Interviewer: The target is a carrier domain-containing protein from a Bacteroidota bacterium: MDKREIREFVVGLLKEKLLLFDISGDELNDKFDLVKSGLLDSMAFIDLIAETEEKYEIEIDFEKLADSPGFSTMGGLISFIINA

The starting binder is a nanobody: QVQLVETGGGLVQTGGSLRLSCKASGRTSRTLVMGWFRQAPGKERDFVAKIDIIFGWTTYADSVKGRFTISRDNASNMVYLLMNNLKPEDTAVYYCAAMSYPRIGRGYRPTPGYWGQGTQVTVSS

The two are predicted to dock like this:
């Protein structure tokens, strides 16, 4: 897995919401927070996690995720997935 | 898979305080929510408070807002319920509860709730 591949997958999952909120690819940088921005509610974020678990055949530890700095940002989430 | 053990119940006078503790053990890595429910004699089990494990967000029943505080210590897998300004109507068995999110293909369904055995809180007038 590399960061670019994971990012493309995650952006693909968000495509419809990004269009609805008129969010450009430039705005969706590593510091963009998927939950604090209002793009995803908590259950939508958990569903995103579940989709990545299925795609990459991993099981994410929710307690470790919660302790990760910036876990709901694009960069933080991608980094956590790589190291899972 | 998750075992929950409550402690900290007891007898307290109206206006007093208690802190309940819930120790979670077993497979806790998929826990989404932990919380507290209570059951007074002859009544159904009522929601008291919950805390989201990932985001840390808290929710309270209207009857306890401003008096009760739920918190979590990730390092020890402990959840606490600080109960201030207790009233006789708070008398109940308090249960710790947890909900997990197992990995299930595209059918994301939380596991049915896990429950502790309960701890009695009695508030005397």
């Amino acid at each position: 897995m590399d960061k670019r591949e994971i990012r493309e997958f995650v952006v693909g999952l968000l495509k419809e919401k990004l269009l609805l909120f008129d969010i450009s690819g430039d705005e969706l940088n590593d510091k963009f927070d998927l939950v604090k921005s209002g793009l995803l509610d908590s259950m939508a974020f958990i569903d995103l996690i579940a989709e990545t678990e299925e795609k990459y055949e991993i099981e994410i530890d929710f307690e470790k995720l919660a302790d990760s700095p910036g876990f709901s940002t694009m960069g933080g989430l991608i980094s956590f997935i790589i190291n899972a | 898979q998750v075992q929950l053990v409550e402690t900290g119940g007891g007898l307290v006078q109206t206006g007093g305080s208690l802190r309940l503790s819930c120790k979670a053990s077993g497979r806790t890595s998929r826990t989404l929510v932990m919380g507290w429910f209570r059951q007074a004699p002859g009544k159904e089990r009522d929601f008291v408070a919950k805390i989201d494990i990932i985001f840390g967000w808290t929710t309270y029943a209207d009857s306890v807002k401003g008096r009760f505080t739920i918190s979590r210590d990730n390092a020890s897998n402990m959840v606490y319920l600080l109960m201030n300004n207790l009233k006789p109507e708070d008398t109940a068995v308090y249960y710790c509860a947890a909900m997990s999110y197992p990995r299930i293909g595209r059918g994301y369904r939380p596991t049915p709730g896990y429950w502790g055995q309960g701890t009695q809180v009695t508030v005397s007038s």

How does it sit?

Designer: Every structure and outcome here is a computational estimate, not a measurement. Numbering runs sequentially along each chain, without an antibody scheme.

The binder's L32 in CDR1 and I54, F55 and W57 in CDR2 cover a largely hydrophobic patch made of target V35, S42, F45, I46, F62 and F71. Beside it lies an acidic stretch, where binder R30 forms a salt bridge with target E53, and binder T28 and framework R72 engage target E63. CDR3 reaches target D47, A50 and E51. Each step edits the parent sequence, meaning the best design so far.

Interviewer: Take F55L with R106L. F55 rests against target V35, S42, F45 and F71, and R106 pairs with target E51. Would this variant lose grip?

Designer: Yes, its grip is predicted to loosen, so the parent sequence stays. No reliable pose emerges. Losing an aromatic ring or a salt bridge could each be responsible.

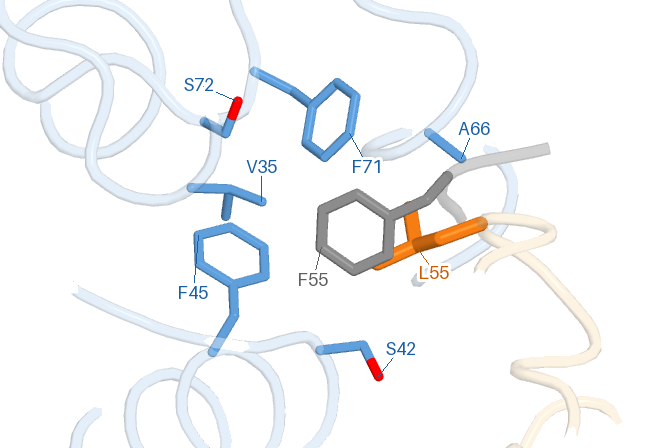
F55L beside target V35, S42, F45 and F71, with the old side chain gray, the new one orange and target residues blue. Throughout, dashed lines are the polar contacts of just the one model drawn; the description keeps to bonds found in a majority of the models.

Interviewer: T31 grazes target F62, while Y101 contacts target I46, A50 and F62 and hydrogen-bonds to D47. Are T31I and Y101A expected to increase affinity?

Designer: No, little change is expected, and neither is kept. I31 still grazes target F62, A101 retains only its F62 contact, and binder Y108 picks up target M43. The tyrosine seems less important than its contacts suggest.

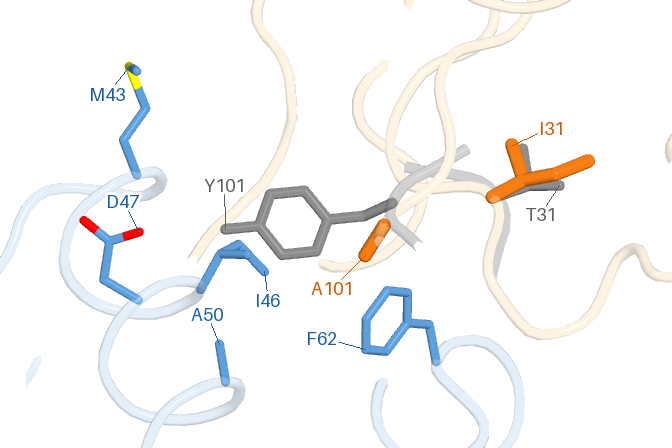
Y101A and T31I with target M43, I46, D47, A50 and F62.

Interviewer: I'm tempted to drop the variant with M34Y, I53V, W57D and R109Y. I53 brushes target E63 and A66, W57 lies on target V35 and S42, and the others make no lasting contact. Would I miss a better binder?

Designer: Yes, keep it. It is predicted to bind better and becomes the parent sequence. V53 settles against target F62 and E63, D57 skims target S42, Y34 skims target E63, and Y109 stays clear. Binder N74 and N77 gain hydrogen bonds to target E63, binder R30 pairs with target E59, and binder Y101 leaves target I46. Smaller CDR2 side chains may allow closer seating, but no single edit can take the credit.

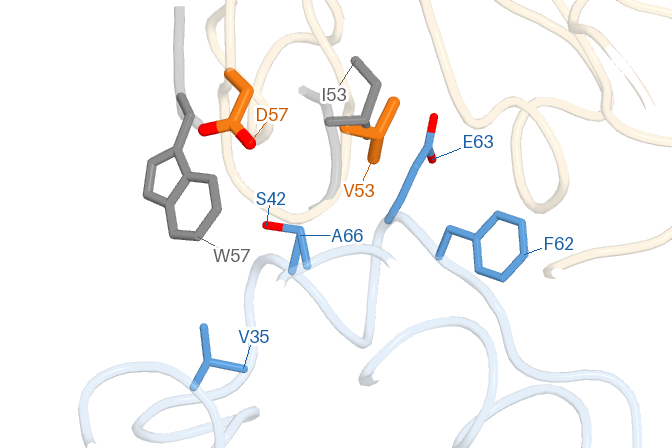
I53V and W57D with target V35, S42, F62, E63 and A66.

Interviewer: In this parent sequence, neither Y101 nor I104 holds a steady target contact. Would Y101G with I104M lose grip?

Designer: No, its modelled grip tightens, and both edits carry forward. Neither new residue engages the target, so contacts don't explain the gain. Glycine might let CDR3 adopt a more suitable shape.

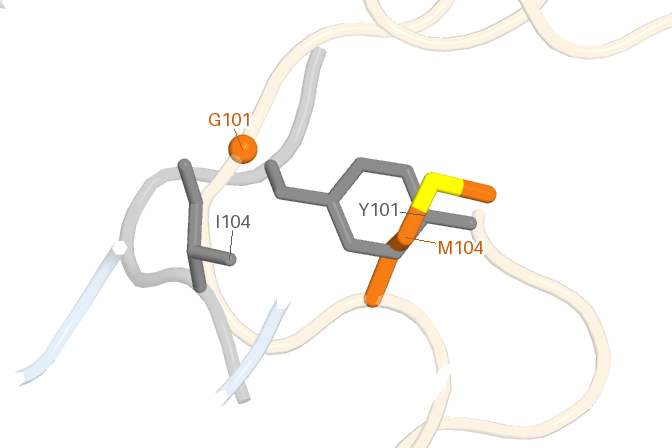
I104M and Y101G, with the old binder laid onto the new pose.

Interviewer: Should D52G with R106P increase affinity? D52 has no stable target partner, and R106 now only brushes target D47.

Designer: Yes, an increase is expected, and both join the parent sequence. Neither G52 nor P106 makes a lasting contact. Glycine frees the backbone and proline restricts it, so the effect may lie in loop shape.

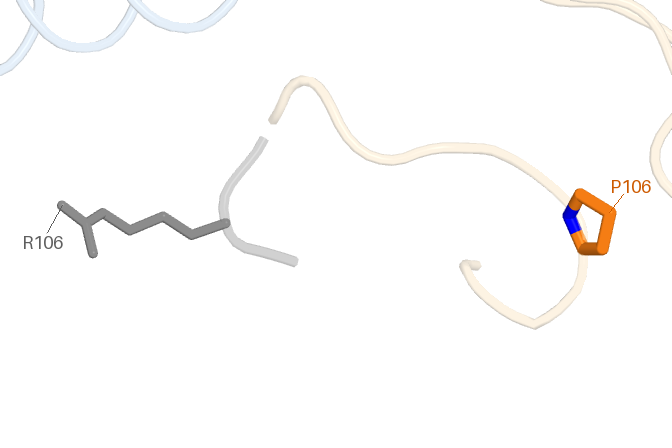
R106P, with the old binder laid onto the new pose.

Interviewer: Would I miss a better binder by dropping F55I with G101F? F55 still covers target V35, S42, F45 and F71, while G101 has no regular contact.

Designer: No, drop it; predicted binding declines. I55 keeps the same partners, binder I54 adds target F45, and F101 finds no steady partner. The contacts leave the decline unexplained.

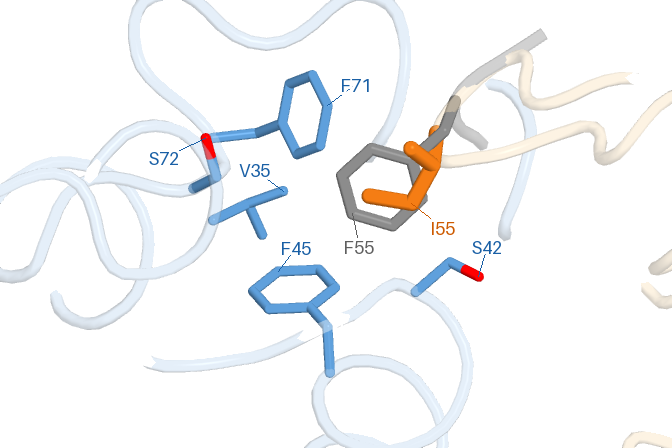
F55I among target V35, S42, F45 and F71.

Interviewer: Suppose G101F comes with T31V instead. T31 lightly touches target F62, and G101 remains unengaged. Would the grip weaken?

Designer: Yes, it is predicted to loosen, so both are left out. V31 and F101 merely graze target F62, although binder R30 regains a salt bridge to target E59. Both steps containing G101F fare worse, suggesting that this loop accommodates glycine better than a bulky ring.

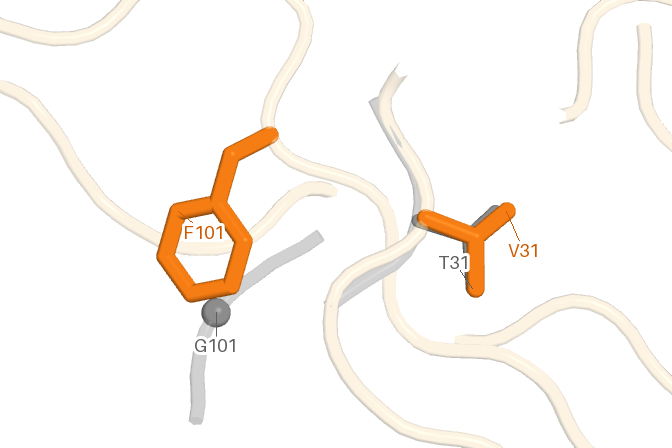
G101F and T31V, with the old binder laid onto the new pose.

Interviewer: V53 sits against target F62 and E63, and D57 now hydrogen-bonds to target S42. Are V53F and D57Y expected to raise affinity?

Designer: No, a large decrease is expected, and the parent sequence stands. The binder cannot be placed with confidence. Two added rings may crowd CDR2, and the aspartate's hydrogen bond may be lost.

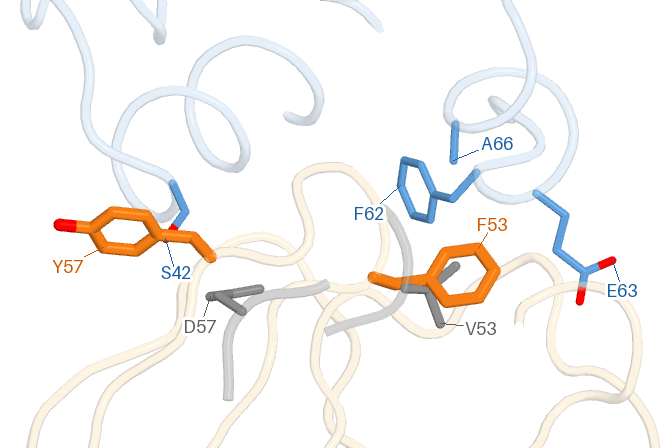
V53F and D57Y with target S42, F62, E63 and A66.

Interviewer: I'm inclined to skip T28N with R30M. T28 hydrogen-bonds to target E63. R30 pairs with target E53, lies against E59 and F62, and hydrogen-bonds to the I60 backbone. Would I be overlooking a better binder?

Designer: No, skip it; computed binding falls sharply, with no trustworthy pose. Methionine offers a long chain without arginine's charge or side-chain hydrogen-bond donors, a likely cost here, though T28N may contribute.

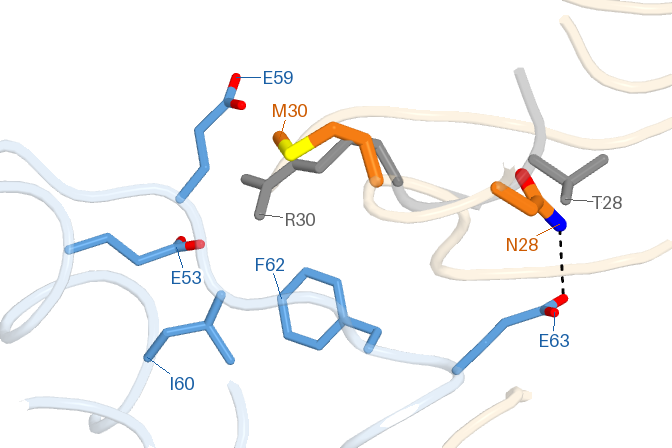
R30M and T28N with target E53, E59, I60, F62 and E63.

Interviewer: Would I54V with F55W lose grip? I54 contacts target F62 and F71, next to F55 on target V35, S42, F45 and F71.

Designer: Yes, its predicted grip loosens greatly, so neither is kept. Yet both positions retain their partners, and W55 adds target I46. Perhaps valine underfills its space or tryptophan fits awkwardly. Touching more residues need not mean fitting better.

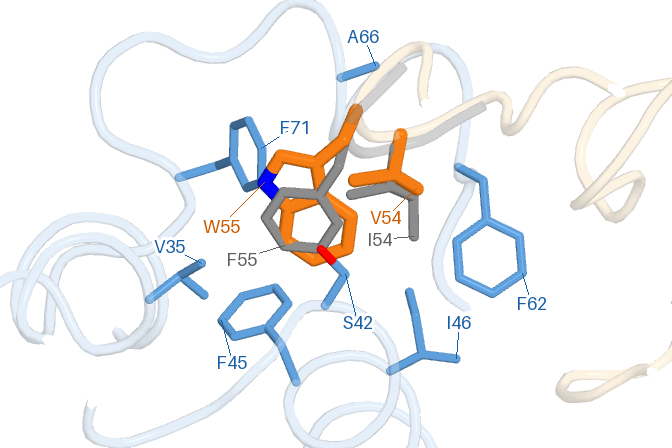
F55W and I54V with target V35, S42, F45, I46, F62 and F71.

Interviewer: T28 bonds to target E63, while S29 rests on target D61 and shares a backbone hydrogen bond with target F62. Should T28R with S29D increase affinity?

Designer: No, a decrease is expected, and both are set aside. R28 forms a salt bridge with target E63. D29 keeps serine's contacts but brings negative charge near target E59. Binder N74 and N77 lose their bonds to target E63, and binder L32 leaves target I46. Repulsion and those losses plausibly outweigh the new bridge.

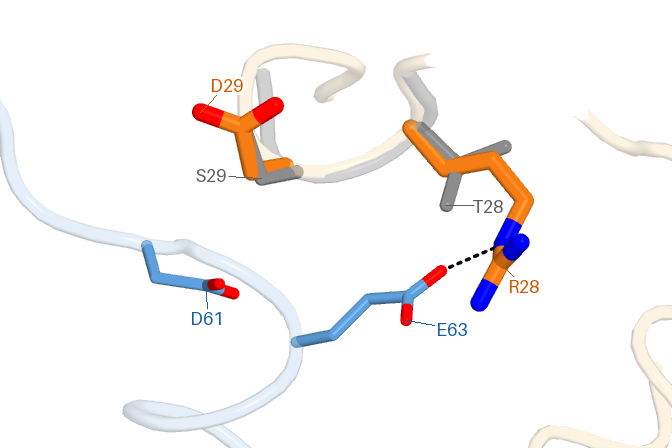
S29D and T28R with target D61 and E63.

Interviewer: Consider T28K with L32M, replacing that threonine on target E63 and the leucine on target I46 and F62. Would dropping it cost me a better binder?

Designer: No, drop it; modelled binding is far weaker. K28 forms a salt bridge with target E63 and M32 keeps leucine's partners, but binder N74 and N77 again lose their bonds to that glutamate. A long positive side chain may disrupt this network, though methionine could also fit poorly.

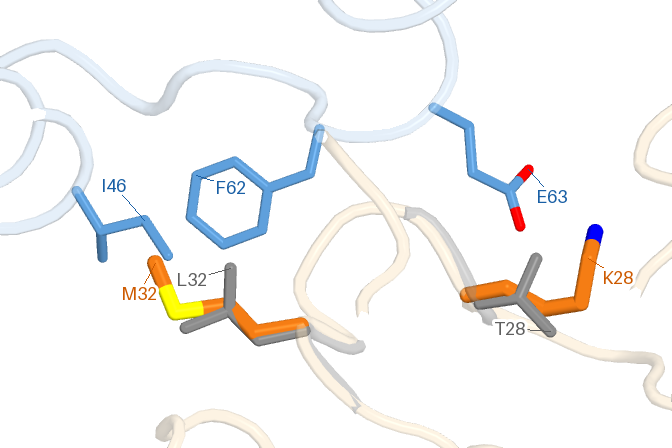
L32M and T28K with target I46, F62 and E63.

Interviewer: Y34 just reaches target E63, and I54 leans on target F62 and F71. If Y34D with I54V were made, would it lose grip?

Designer: Yes, a much looser grip is predicted, and the parent sequence stays. There is no dependable pose. Aspartate could repel target E63 or unsettle the nanobody's own packing, while valine removes hydrophobic bulk.

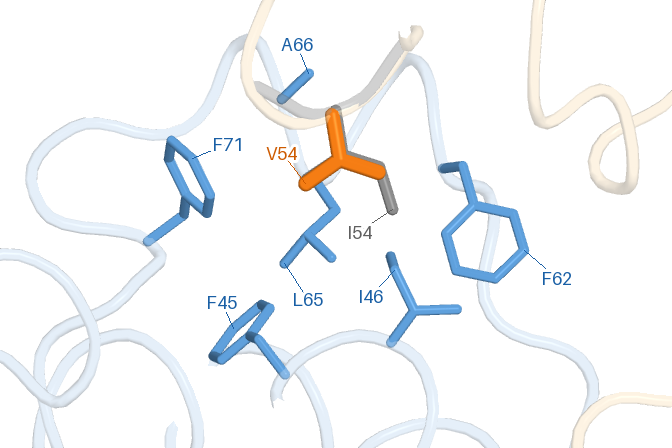
I54V among target F45, I46, F62, L65 and F71.

Interviewer: Is I54R with P102K expected to improve affinity? I54 has those aromatic partners, and P102 lies against target M43.

Designer: No, a steep decrease is expected, so neither carries forward. The pose is uncertain, but both edits put charge where nonpolar side chains meet, and burying an unpaired charge is usually costly.

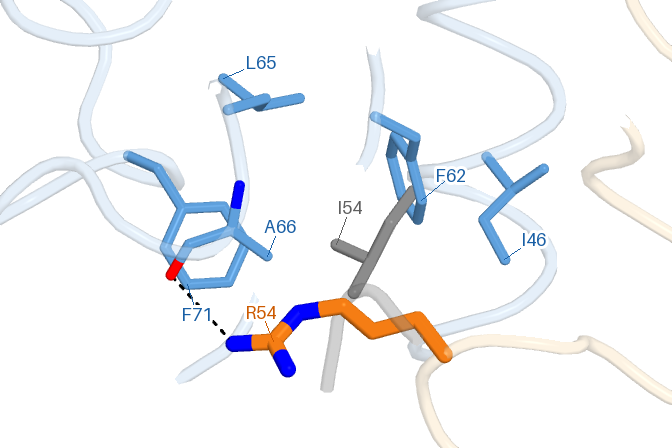
I54R among target I46, F62, L65, A66 and F71.

Interviewer: I'm tempted to omit R30Y with I54V. R30 engages target E53, E59, I60 and F62, and I54 meets target F62 and F71. Would I miss an improvement?

Designer: No, omit it; predicted binding declines greatly, and no convincing pose appears. Tyrosine cannot replace the salt bridge. Every variant containing I54V also fares far worse, although that edit never appears alone.

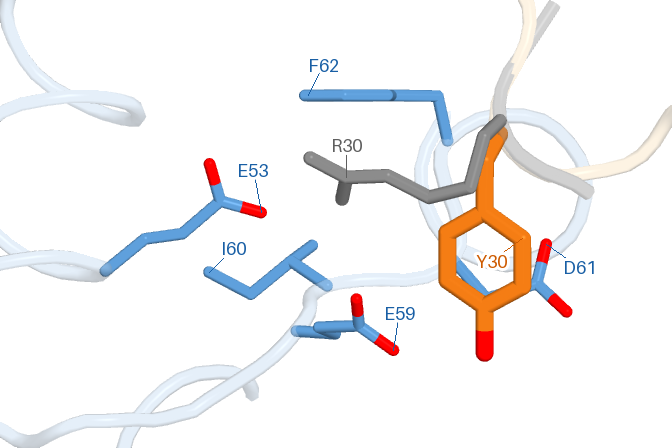
R30Y with target E53, E59, I60, D61 and F62.

Interviewer: Would T31I with L32F loosen the hold? T31 skims target F62, and L32 sits on target I46 and F62.

Designer: Yes, the computed hold is far looser, and both are discarded. The contact partners are unchanged. Since T31I appears in an earlier, roughly neutral step, suspicion falls on the phenylalanine, which may be too bulky here.

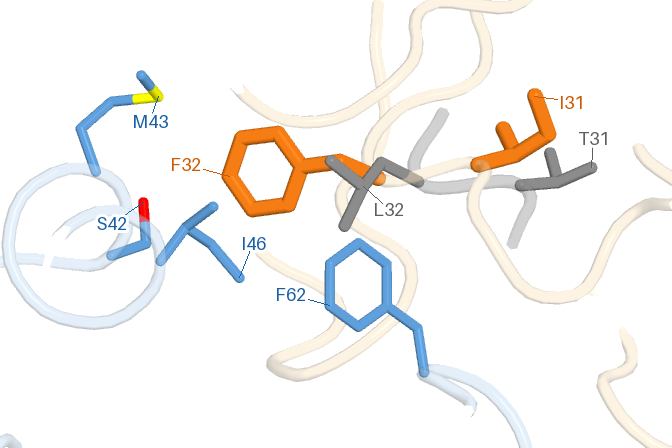
L32F and T31I with target S42, M43, I46 and F62.

Interviewer: R30M with F55M replaces the arginine paired with target E53 and the ring on target V35, S42, F45 and F71. Is higher affinity expected?

Designer: No, much lower affinity is expected, so the parent sequence remains. The new contacts cannot be read reliably. Every variant lacking R30 does badly, consistent with an anchoring role, though each carries another edit.

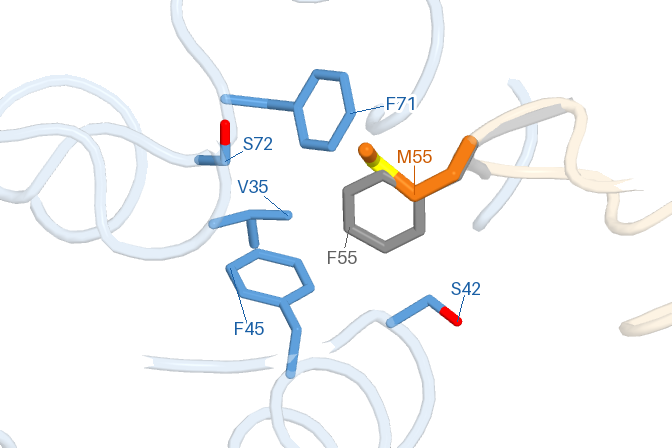
F55M with target V35, S42, F45 and F71, the variant laid onto the earlier design's pose.

Interviewer: I'm tempted to drop F55I with M99D. F55 covers that same patch, and M99 has no persistent target contact. Would I miss a better binder?

Designer: Yes, keep it. It is predicted to bind better and becomes the parent sequence. I55 retains the ring's partners, and D99 makes no steady contact. Binder I54 gains target F45 and binder R103 gains target M43, while binder V53 leaves target E63. Isoleucine thus seems acceptable at 55, pointing to G101F in their earlier pairing, but either edit could supply this gain.

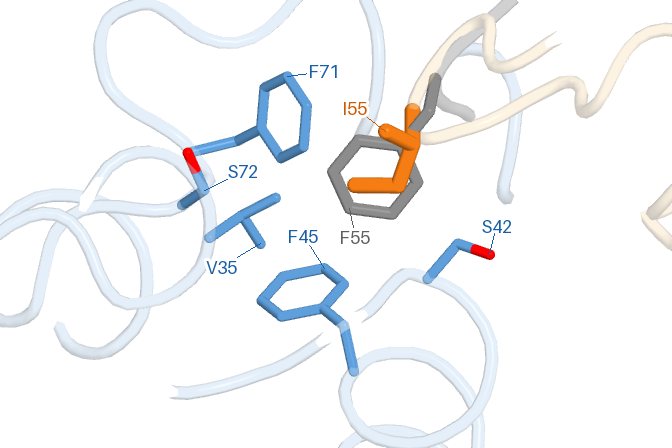
F55I beside target V35, S42, F45 and F71.

Interviewer: T31 brushes target F62, and Y108 now lacks a steady contact. Would T31V with Y108I lose grip?

Designer: No, its predicted grip stays about the same, and neither is adopted. V31 still brushes target F62, I108 stays clear, and binder R103 loses target M43. Both edited positions appear peripheral.

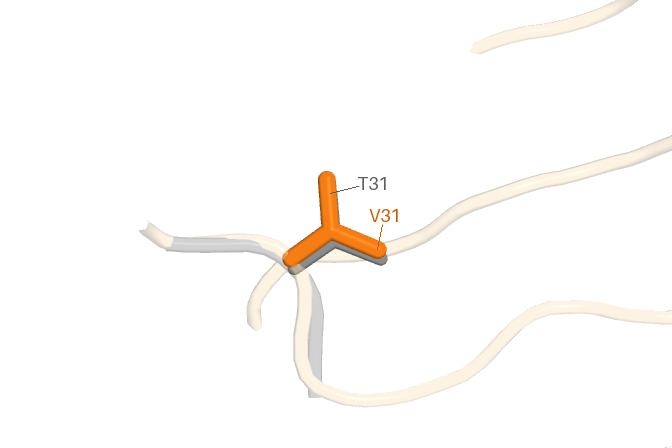
A close-up of T31V on the binder.

Interviewer: Which design comes out best overall?

Designer: The one carrying M34Y, D52G, I53V, F55I, W57D, M99D, Y101G, I104M, R106P and R109Y: QVQLVETGGGLVQTGGSLRLSCKASGRTSRTLVYGWFRQAPGKERDFVAKIGVIIGDTTYADSVKGRFTISRDNASNMVYLLMNNLKPEDTAVYYCAADSGPRMGPGYYPTPGYWGQGTQVTVSS

It is predicted to bind far better than the start, with a confidently modelled interface.

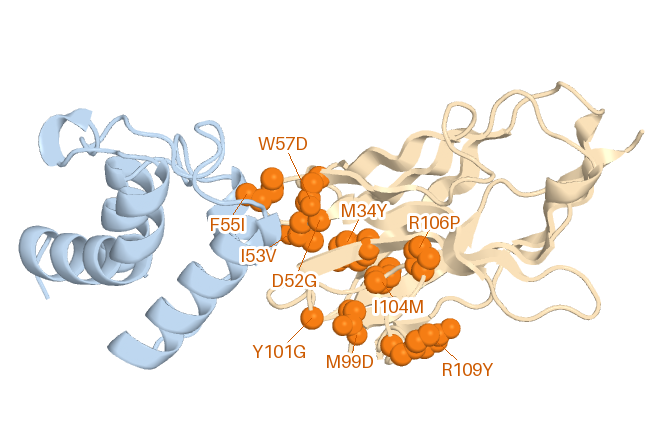
The final complex, with the target pale blue, the binder pale orange and side chains that differ from the start as orange spheres.

Interviewer: What does this target want from a binder?

Designer: The predictions favor moderately sized hydrophobic side chains on its nonpolar patch: binder L32 on target I46 and F62, binder V53 on target F62, binder I54 among target F45, F62, L65 and F71, and binder I55 on target V35, S42, F45 and F71, with binder D57 hydrogen-bonding to that serine.

Along the acidic stretch, they favor binder R30 on target E53, the backbone bond from binder S29 to target F62, and binder T28, R72, N74 and N77 around target E63. CDR3 meets target M43 through P102 and R103, and its retained edits may act through loop shape.

The changes to avoid, inferred from combined edits, are replacing the binder's R30, shrinking or charging 54, long positive side chains at 28, negative charge at 29 or 34, phenylalanine at 32, 53 or 101, and tryptophan at 55.